# Tuning a minibinder against an Achromobacter chaperone

The target was a molecular chaperone from the bacterium Achromobacter, or possibly one domain of it. The binding site centred on an exposed β-strand and its surrounding loops, where a binder could pair backbone to backbone and extend the target's sheet.

Target sequence: MFRRFCALLCLACATLLPPAAQSNVVMGGTRIIYPAEEREVTLRLSNDGSQPALVQAWIDDGDMDVGPDEVSVPFIIMPPLARINPGKGQTLRIAYAPSANIPSDRESVFWMNVLDVPPLPSAQVANHMQLAFRSRIKLFFRPMGLPGTVADAAAQLRWRVVQAGKGPTLQVRNDSAFHVSLTSVELRLPEGRTMSLPSRMLAPRSVTELDDGKLPHAAGAKGAVVFEWINDYGATVRRESRLDP

Starting minibinder, 70 residues long: MFTISFKIKLDDEDDDDEDREVAMKITVEDPKGKKQVEEVKIIVPKKGGVNYPINVPTNNPKLKLFVEIL

The two are predicted to dock like this:
């Protein structure tokens, strides 16, 4: 049985003068993995604060401006709305409703949203800041039988410097069936030159250009990329790969 | 001008001692729809968490804070 480390993020807001608005609802992880064979997966919410919390949960397909009533995704959340008393928790159950639009040969990504609205003060407490707090984490829907693992995918990324229409760029190829979420990319070139490049999530079977506008001319350059990616447990993993010619 | 902040706290079931790096995209939006966006990586201590402050150049008391974990 595969043991999961659960990292809970407690998102609470406190201001340095004037008085703070804060949320004390803690989510039970930084991402959700949904193996396609599972009838459901869960996300634990807990209220570490001293006041009741009203939370609303929904899943989107990448458009973060679409609200809970407007999304069309193949998932059901139970319950989608909850009041969580201080010191208590709520388990969200997430169930896949099969859809012909979901590929069976690659991982799909969705986002879980949790909206937490702290209680408002009474009318006689004017000048209070009102803060609506929305948290969003990735949900990876993972079909059975995909070749390799996410760790294999990260290890097998191929990196090269290519000439693009506006100059040289760092290209990364993800031939795997998995997403690889990068959090750091450092290009190392001869004579000790290093540079940081933008990072992002790499979709399955994708080629992505990471461009900061300052790459030297270097198609075929010797070099390496040191990068960091996030595994299924929310841990940062560091790797080094050589540039392809 | 307001400073708002949020606290990040880890609750690791296995009680390991390692701090965790959290990468996130933070958006603050006022009622007029003006957005302030920031991408950060922070080290979150195993114990006690960390507060992340955000300076917002507005006097509007109604704000939306959006945090996406990357």
């Amino acid at each position: 049985m595969f043991r999961r480390f659960c990292a809970l993020l407690c998102l609470a807001c406190a201001t340095l003068l004037p008085p703070a608005a804060q949320s004390n609802v803690v989510m039970g992880g930084t991402r959700i993995i949904y193996p396609a064979e599972e009838r459901e997966v869960t996300l634990r919410l807990s209220n570490d604060g001293s006041q009741p919390a009203l939370v609303q949960a929904w899943i989107d397909d990448g458009d973060m401006d679409v609200g809970p009533d407007e999304v069309s995704v193949p998932f059901i959340i139970m319950p989608p709305l909850a009041r969580i008393n201080p010191g208590k928790g709520q388990t969200l159950r997430i169930a896949y409703a099969p859809s012909a639009n979901i590929p069976s040969d690659r991982e799909s990504v969705f986002w879980m949203n949790v909206l937490d609205v702290p209680p408002l003060p009474s009318a006689q407490v004017a000048n209070h800041m009102q803060l609506a707090f929305r948290s969003r984490i990735k949900l990876f829907f993972r079909p059975m039988g995909l070749p390799g693992t996410v760790a294999d995918a990260a290890a097998q990324l191929r990196w090269r410097v290519v000439q693009a229409g506006k100059g040289p760029t760092l290209q990364v190829r993800n031939d795997s069936a998995f997403h690889v979420s990068l959090t750091s990319v450092e290009l190392r070139l001869p004579e000790g030159r290093t540079m940081s490049l933008p990072s992002r999530m790499l979709a399955p079977r994708s080629v992505t250009e990471l461009d900061d506008g300052k790459l030297p001319h270097a198609a075929g350059a010797k070099g390496a990329v040191v990068f960091e990616w996030i595994n299924d447990y929310g841990a940062t993993v560091r790797r080094e790969s050589r540039l392809d010619p | 001008m307001f400073t708002i902040s949020f606290k990040i706290k880890l609750d690791d079931e296995d009680d390991d001692d390692e701090d965790r790096e959290v990468a996130m995209k933070i958006t603050v939006e006022d009622p007029k729809g003006k957005k302030q966006v920031e991408e950060v990586k922070i080290i979150v201590p195993k114990k006690g968490g960390v507060n992340y402050p955000i300076n917002v150049p507005t006097n509007n008391p109604k704000l939306k804070l959006f945090v996406e974990i990357l």

All structures and changes in binding described here were predicted by computer, not measured at the bench.

In the starting model, the binder's strand 5 ran alongside the target from Gln130 to Arg136, held by a ladder of backbone hydrogen bonds. Strand 1 and the loop after it lay largely against the target's N-terminal segment, while strands 2 and 3 approached the target's Thr183 and Glu228. Each trial made one mutation in the parent sequence, meaning the best design up to that point.

## Trial 1: K41F

Lys41, on the binder's strand 3, formed a salt bridge with the target's Glu228. It also leaned against the target's Thr183 and hydrogen-bonded to its backbone. With phenylalanine in its place, computed binding went down, and the lysine stayed.

The variant could not be placed on the target reliably, so its contacts are unknown. A phenyl ring offers neither a charge nor a hydrogen-bond donor, which makes the loss of both polar links a likely cause.

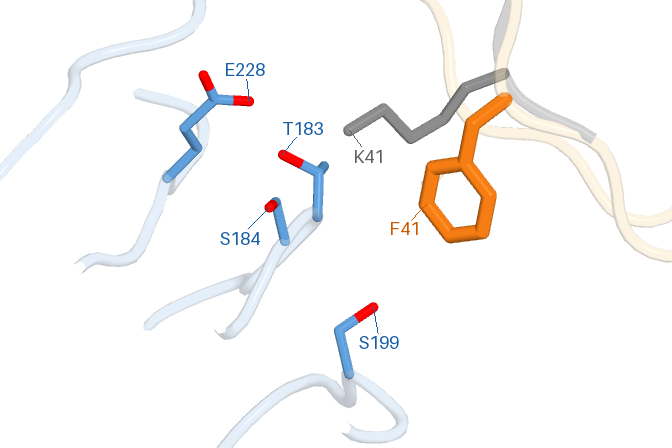
K41F, with the old side chain in gray, the new one in orange, and target residues Thr183, Ser184, Ser199 and Glu228 in blue. The close-ups each come from a single predicted structure, whose polar contacts are dashed; the text goes by what most predictions agree on, which may be fewer bonds.

## Trial 2: L65I

In the middle of strand 5, the binder's Leu65 paired with the backbone of target residues Ala132 and Arg134 and rested against Phe133. Changing it to isoleucine left computed binding about the same, so the parent sequence was retained.

No dependable model of this complex emerged. The two residues match in size and are both hydrophobic, which may be why the swap mattered little.

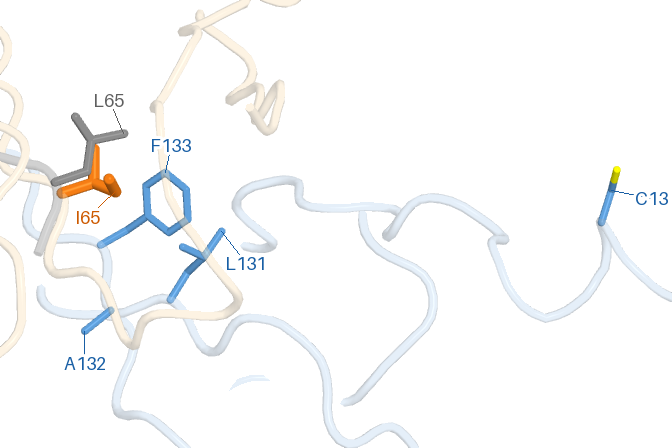
L65I beside the target's Leu131, Ala132 and Phe133.

## Trial 3: E68W

Tryptophan replaced the binder's Glu68, a strand 5 residue that lay against the target's Arg136 and formed a salt bridge with it. Computed binding went down, and the mutation was dropped.

The predicted placement was too uncertain to show where the indole went. Tryptophan can stack on arginine, but the result suggests that an opposite charge suited this spot better.

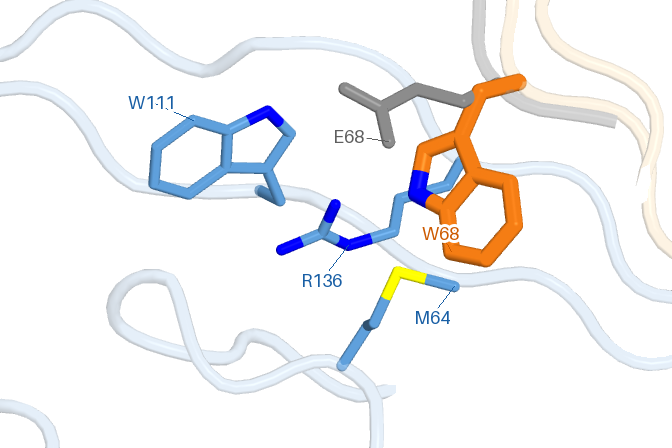
E68W laid onto the parent sequence's pose, with the target's Met64, Trp111 and Arg136.

## Trial 4: D16Y

Asp16 sat in the binder's highly acidic loop after strand 1 and had no lasting contact with the target. When it became tyrosine, computed binding went up sharply, and D16Y entered the parent sequence.

The tyrosine only brushed the target's Gly28 and Tyr233, but the binder shifted, and its Glu13 gained packing and a salt bridge with the target's Arg44. The ring's light contacts hardly explain so large a gain. Trading one of many crowded negative charges for an aromatic group may have let the loop settle more favorably.

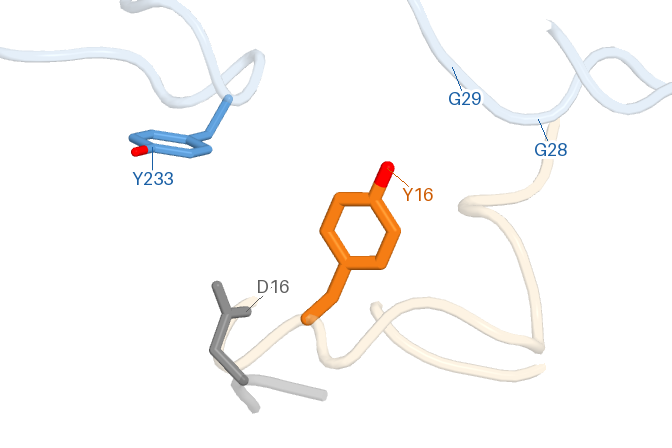
D16Y near the target's Gly28, Gly29 and Tyr233, with the earlier binder laid onto the variant's pose.

## Trial 5: L63A

Near the start of strand 5, the binder's Leu63 touched the target's Met129 and made backbone hydrogen bonds with Gln130 and Ala132. Trimming it to alanine sent computed binding down, so leucine was kept.

Alanine made only faint contact with target residues Gln130 to Ala132. The binder moved, and its Ile4, Lys62 and Phe66 lost their packing against the target's Met129, Gln130 and Arg136, respectively. The leucine's bulk probably helped seat the paired strands.

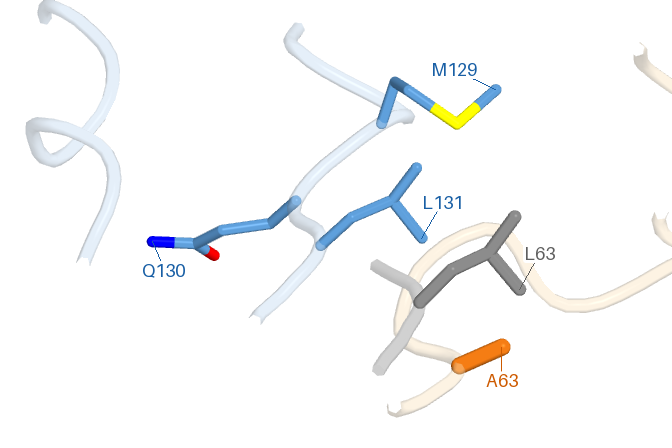
L63A alongside the target's Met129, Gln130 and Leu131.

## Trial 6: F66Q

This mutation put glutamine in place of the binder's Phe66, whose ring lay against the target's Met64, Arg134 and Arg136. Computed binding went down, and the parent sequence stood.

Glutamine touched and hydrogen-bonded to Arg134 alone. In the altered pose, binder strand 1 gained contacts with the target's N-terminal segment, while the binder's Lys7, Lys9 and Asp11 lost theirs with the target's Asp48, Val26 and Gly28. A hydrogen bond apparently could not replace a broad ring covering methionine and the long arginine side chains.

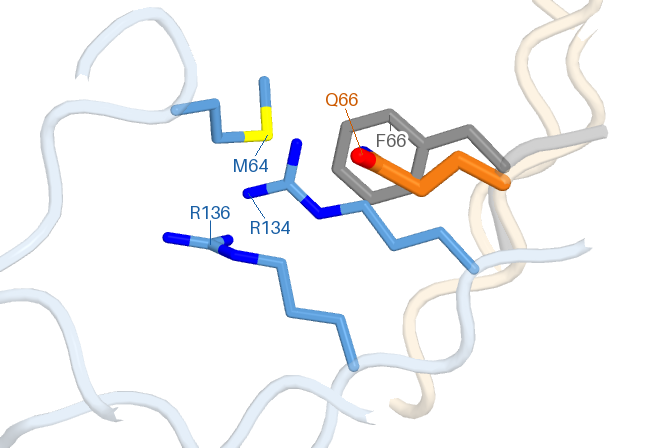
F66Q among the target's Met64, Arg134 and Arg136.

## Trial 7: F2L

Phe2, at the beginning of binder strand 1, nestled against the target's Pro19 and Met129. With leucine there, computed binding went up, and F2L was carried forward alongside D16Y.

Leucine kept both partners, and the binder's Pro61 now reached Met129 as well. A smaller hydrophobic side chain may have allowed a closer fit around that methionine.

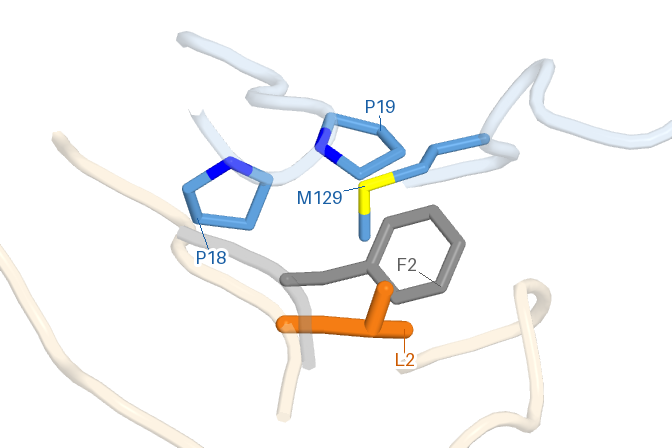
F2L with the target's Pro18, Pro19 and Met129.

## Trial 8: A23H

On strand 2, the binder's Ala23 sat against the target's Thr183. Computed binding held roughly steady when histidine replaced it, and the mutation was not adopted.

The binder shifted, leaving the histidine grazing the target's Thr183 and Ser199. The interface seemed able to accommodate the larger residue without gaining anything from it.

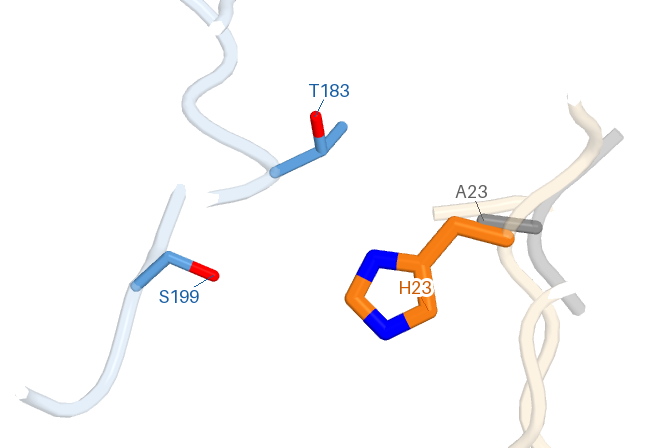
A23H next to the target's Thr183 and Ser199.

## Trial 9: K62L

The binder's Lys62, on strand 5, lay along the target's Gln130. Substituting leucine brought computed binding down, so lysine remained.

Leucine touched the same glutamine, and the contacts do not explain the drop. One possibility is that this polar setting, on an already acidic binder, favored a positive charge.

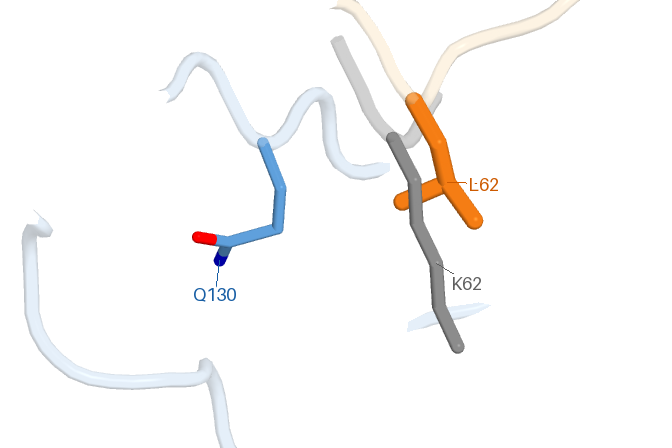
K62L beside the target's Gln130.

## Trial 10: T3W

Thr3, on binder strand 1, shared a backbone hydrogen bond with the target's Pro19. It was changed to tryptophan, and computed binding went down. The parent sequence kept its threonine.

The backbone bond was gone in the variant, and the indole only skimmed the target's Met129. Threonine favors β-strands, so the swap may have traded a good strand former for bulk with no pocket to fill.

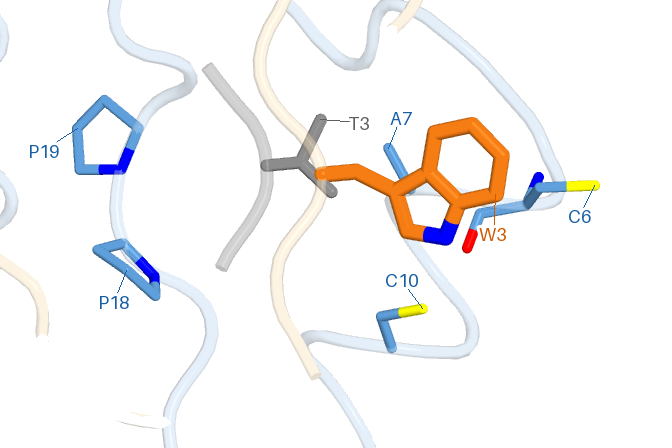
T3W with target residues including Cys10, Pro18 and Pro19.

## Trial 11: F6V

In the parent sequence, Phe6 on strand 1 pressed against the target's Phe133. Computed binding went down with valine at this position, and the variant was set aside.

Valine made only glancing contact with the target's Leu11 and Ala12. As the binder moved, its Lys7 lost a salt bridge to the target's Asp48, and its Lys9 came away from the target's Val26. Valine was probably too short to reach Phe133 and hold strand 1 in place.

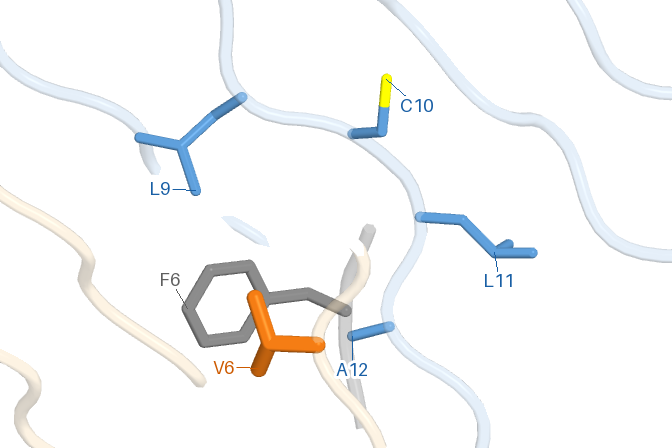
F6V near target residues Leu9 to Ala12, with the earlier binder laid onto the variant's pose.

## Trial 12: K9E

This mutation reversed the charge of the binder's Lys9, a loop residue that touched the target's Val26 and formed a salt bridge with Asp48. Computed binding went down, leaving the parent sequence unchanged.

The new glutamate sat close to Asp48, and the pose shifted. Turning an attraction into a repulsion is the most likely explanation.

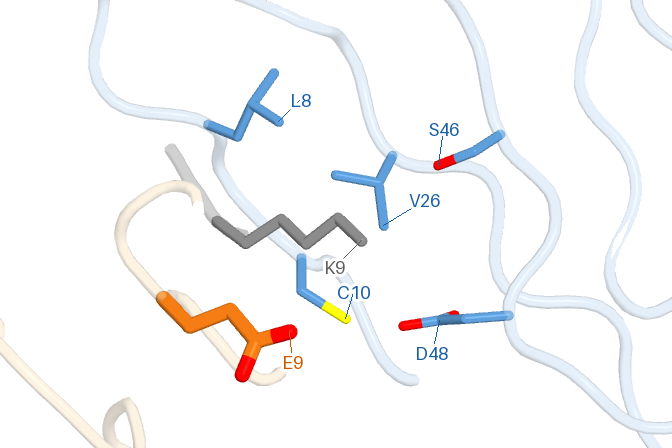
K9E with the target's Val26, Ser46 and Asp48.

## Trial 13: R20M

Arg20, on binder strand 2, rested on the target's Ala235. Exchanging it for methionine took computed binding down, and arginine was retained.

Methionine touched both Gly234 and Ala235 of the target, so lost packing was not the evident cause. Arginine's charge or hydrogen-bonding ability may have mattered, perhaps by steadying the binder's neighboring acidic loop.

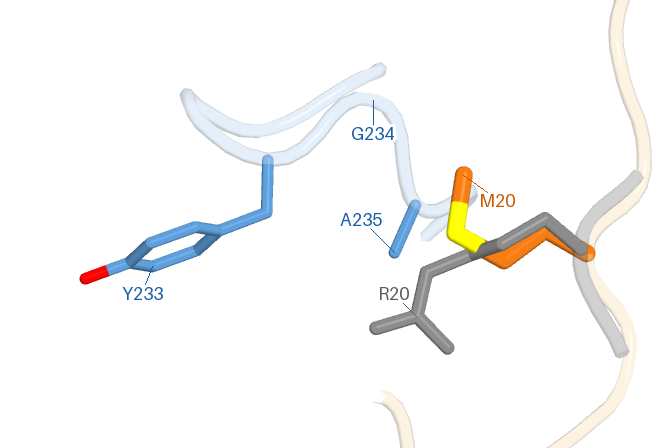
R20M against the target's Tyr233, Gly234 and Ala235.

## Trial 14: D11N

The binder's loop residue Asp11 lay against the target's Gly28. With asparagine, its neutral counterpart, computed binding went down, so the mutation was discarded.

The contact with Gly28 survived. Because the shape hardly changed, the result points to the lost negative charge, which may have complemented the target's nearby Arg44.

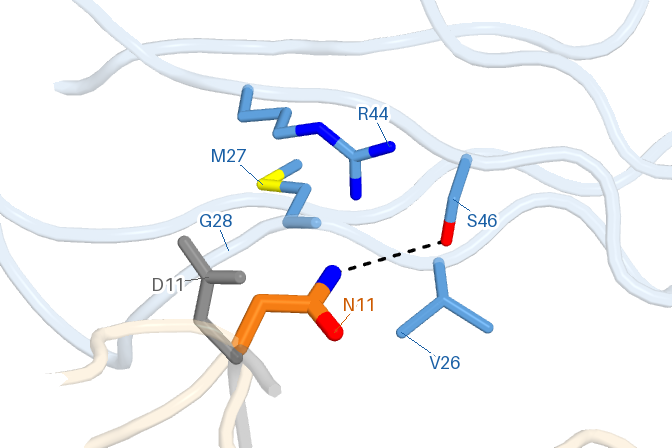
D11N near the target's Val26, Gly28 and Arg44.

## Trial 15: E13Y

Glu13, in the same binder loop, had no consistent target partner in the model of the current parent sequence. Tyrosine left computed binding essentially level and was not carried forward.

The ring did settle against the target's Arg44. That packing may simply have offset the loss of a looser attraction between glutamate and arginine.

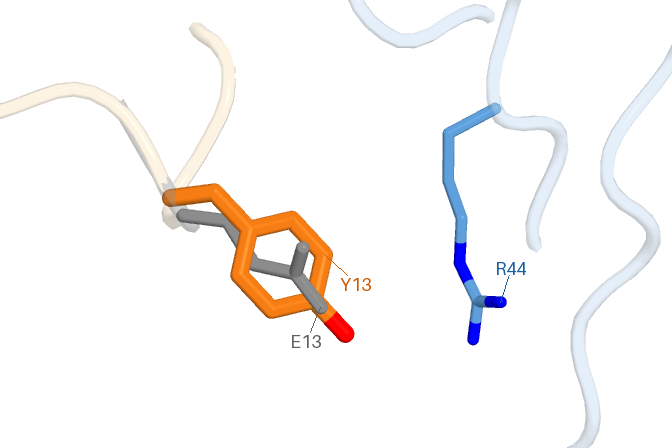
E13Y beside the target's Arg44.

## Trial 16: D11T

Here threonine replaced the binder's Asp11, which still touched the target's Gly28. Computed binding went down, and aspartate stayed.

Threonine found no stable contact. The binder shifted, separating its Ile4, Lys7 and Lys9 from the target's Leu131, Asp48 and Val26, respectively. Together with D11N, this suggests that the position needed its carboxylate, and that being small and polar was not enough.

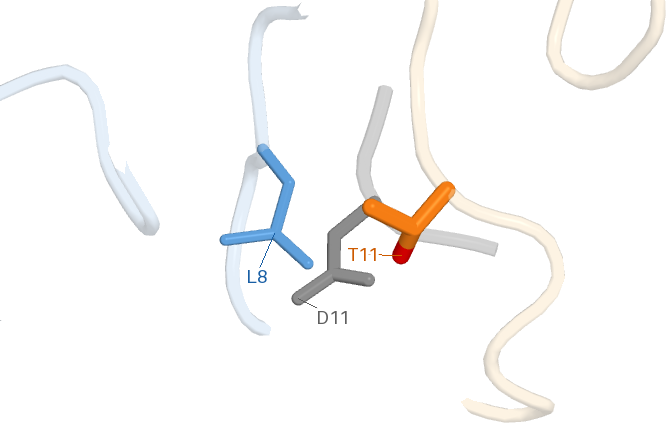
D11T and the target's Leu8, with the earlier binder laid onto the variant's pose.

## Trial 17: F6Y

Changing the binder's Phe6 to tyrosine added a hydroxyl to the ring that met the target's Phe133. Computed binding went up by a large margin, and F6Y joined the parent sequence.

Tyrosine kept the Phe133 contact, reached the target's Asn24 and hydrogen-bonded to its Ser135. The binder's Ile4 also gained contact with Phe133, while the backbones of its Lys7 and Lys9 bonded to the target's Asn24 and Gly29. On strand 5, Val67 and Glu68 lost packing against the target's Phe133 and Arg136. Tyrosine likely preserved the reach that valine lacked while adding a polar anchor for strand 1.

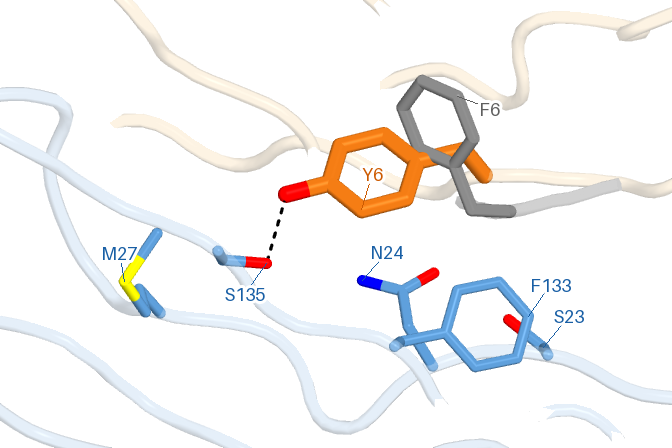
F6Y among the target's Asn24, Met27, Phe133 and Ser135.

## Trial 18: E13D

In the updated parent sequence, Glu13 formed a salt bridge with the target's Arg44. Shortening it to aspartate made no clear difference to computed binding, so glutamate was kept.

Aspartate had no persistent target contact. As with E13Y, the result suggests that this position's link to Arg44 contributed little.

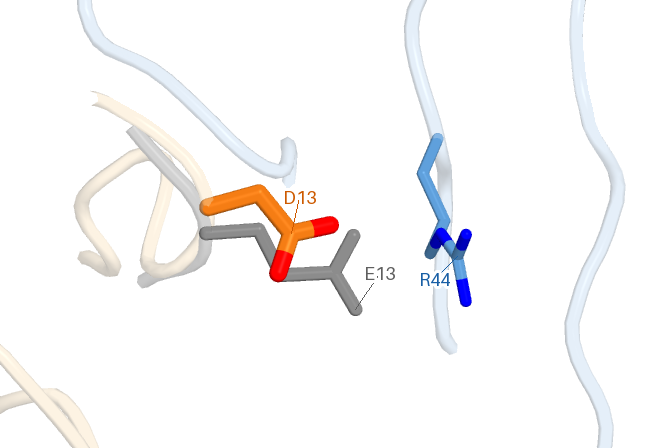
E13D near the target's Arg44.

## The best design

The best design was F2L/F6Y/D16Y, from trial 17. Its computed binding was far above that of the starting sequence, and its interface was predicted with confidence.

Final sequence: MLTISYKIKLDDEDDYDEDREVAMKITVEDPKGKKQVEEVKIIVPKKGGVNYPINVPTNNPKLKLFVEIL

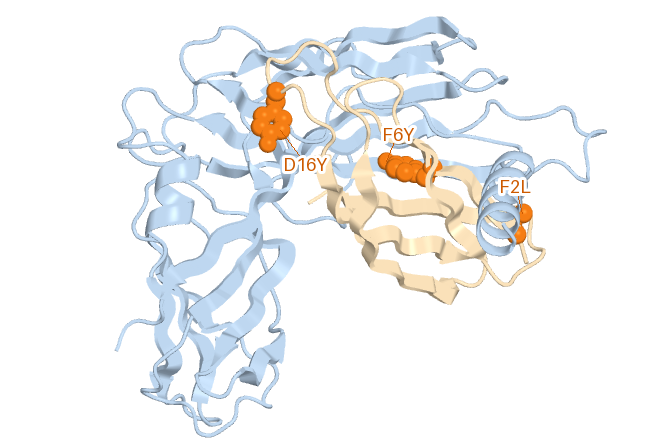
The whole final complex, with the target in pale blue, the binder in pale orange and the F2L/F6Y/D16Y side chains as orange spheres.

## What this target wants from a binder

The predictions favored a binder that paired with the target strand from Gln130 to Arg136 through the backbones of binder residues 61, 63, 65, 67 and 69. Side chains mattered along this ladder too. Position 63 favored leucine's hydrophobic bulk, 66 an aromatic ring across the target's Met64, Arg134 and Arg136, and 68 an acid facing Arg136. Lysine was preferred to leucine at 62.

On binder strand 1, the models favored leucine at 2 against the target's Met129, threonine over tryptophan at 3, and especially tyrosine at 6, with its ring on the target's Phe133 and a hydrogen bond to Ser135. The other large predicted gain came from tyrosine at loop position 16, which lay against the target's Tyr233 and Ala235 in the final model.

Charged residues surrounded this core. In the final model, the binder's Lys9, Asp11 and Lys41 paired with the target's Asp48, Arg44 and Glu228, respectively, and its Arg20 hydrogen-bonded to the backbone of the target's Tyr233. The predictions argued against neutralizing or reversing these charges, shrinking the side chains at 6 and 63, or giving up the ring at 66. Binder positions 13, 23 and 65 tolerated the substitutions tried, with no clear change in computed binding.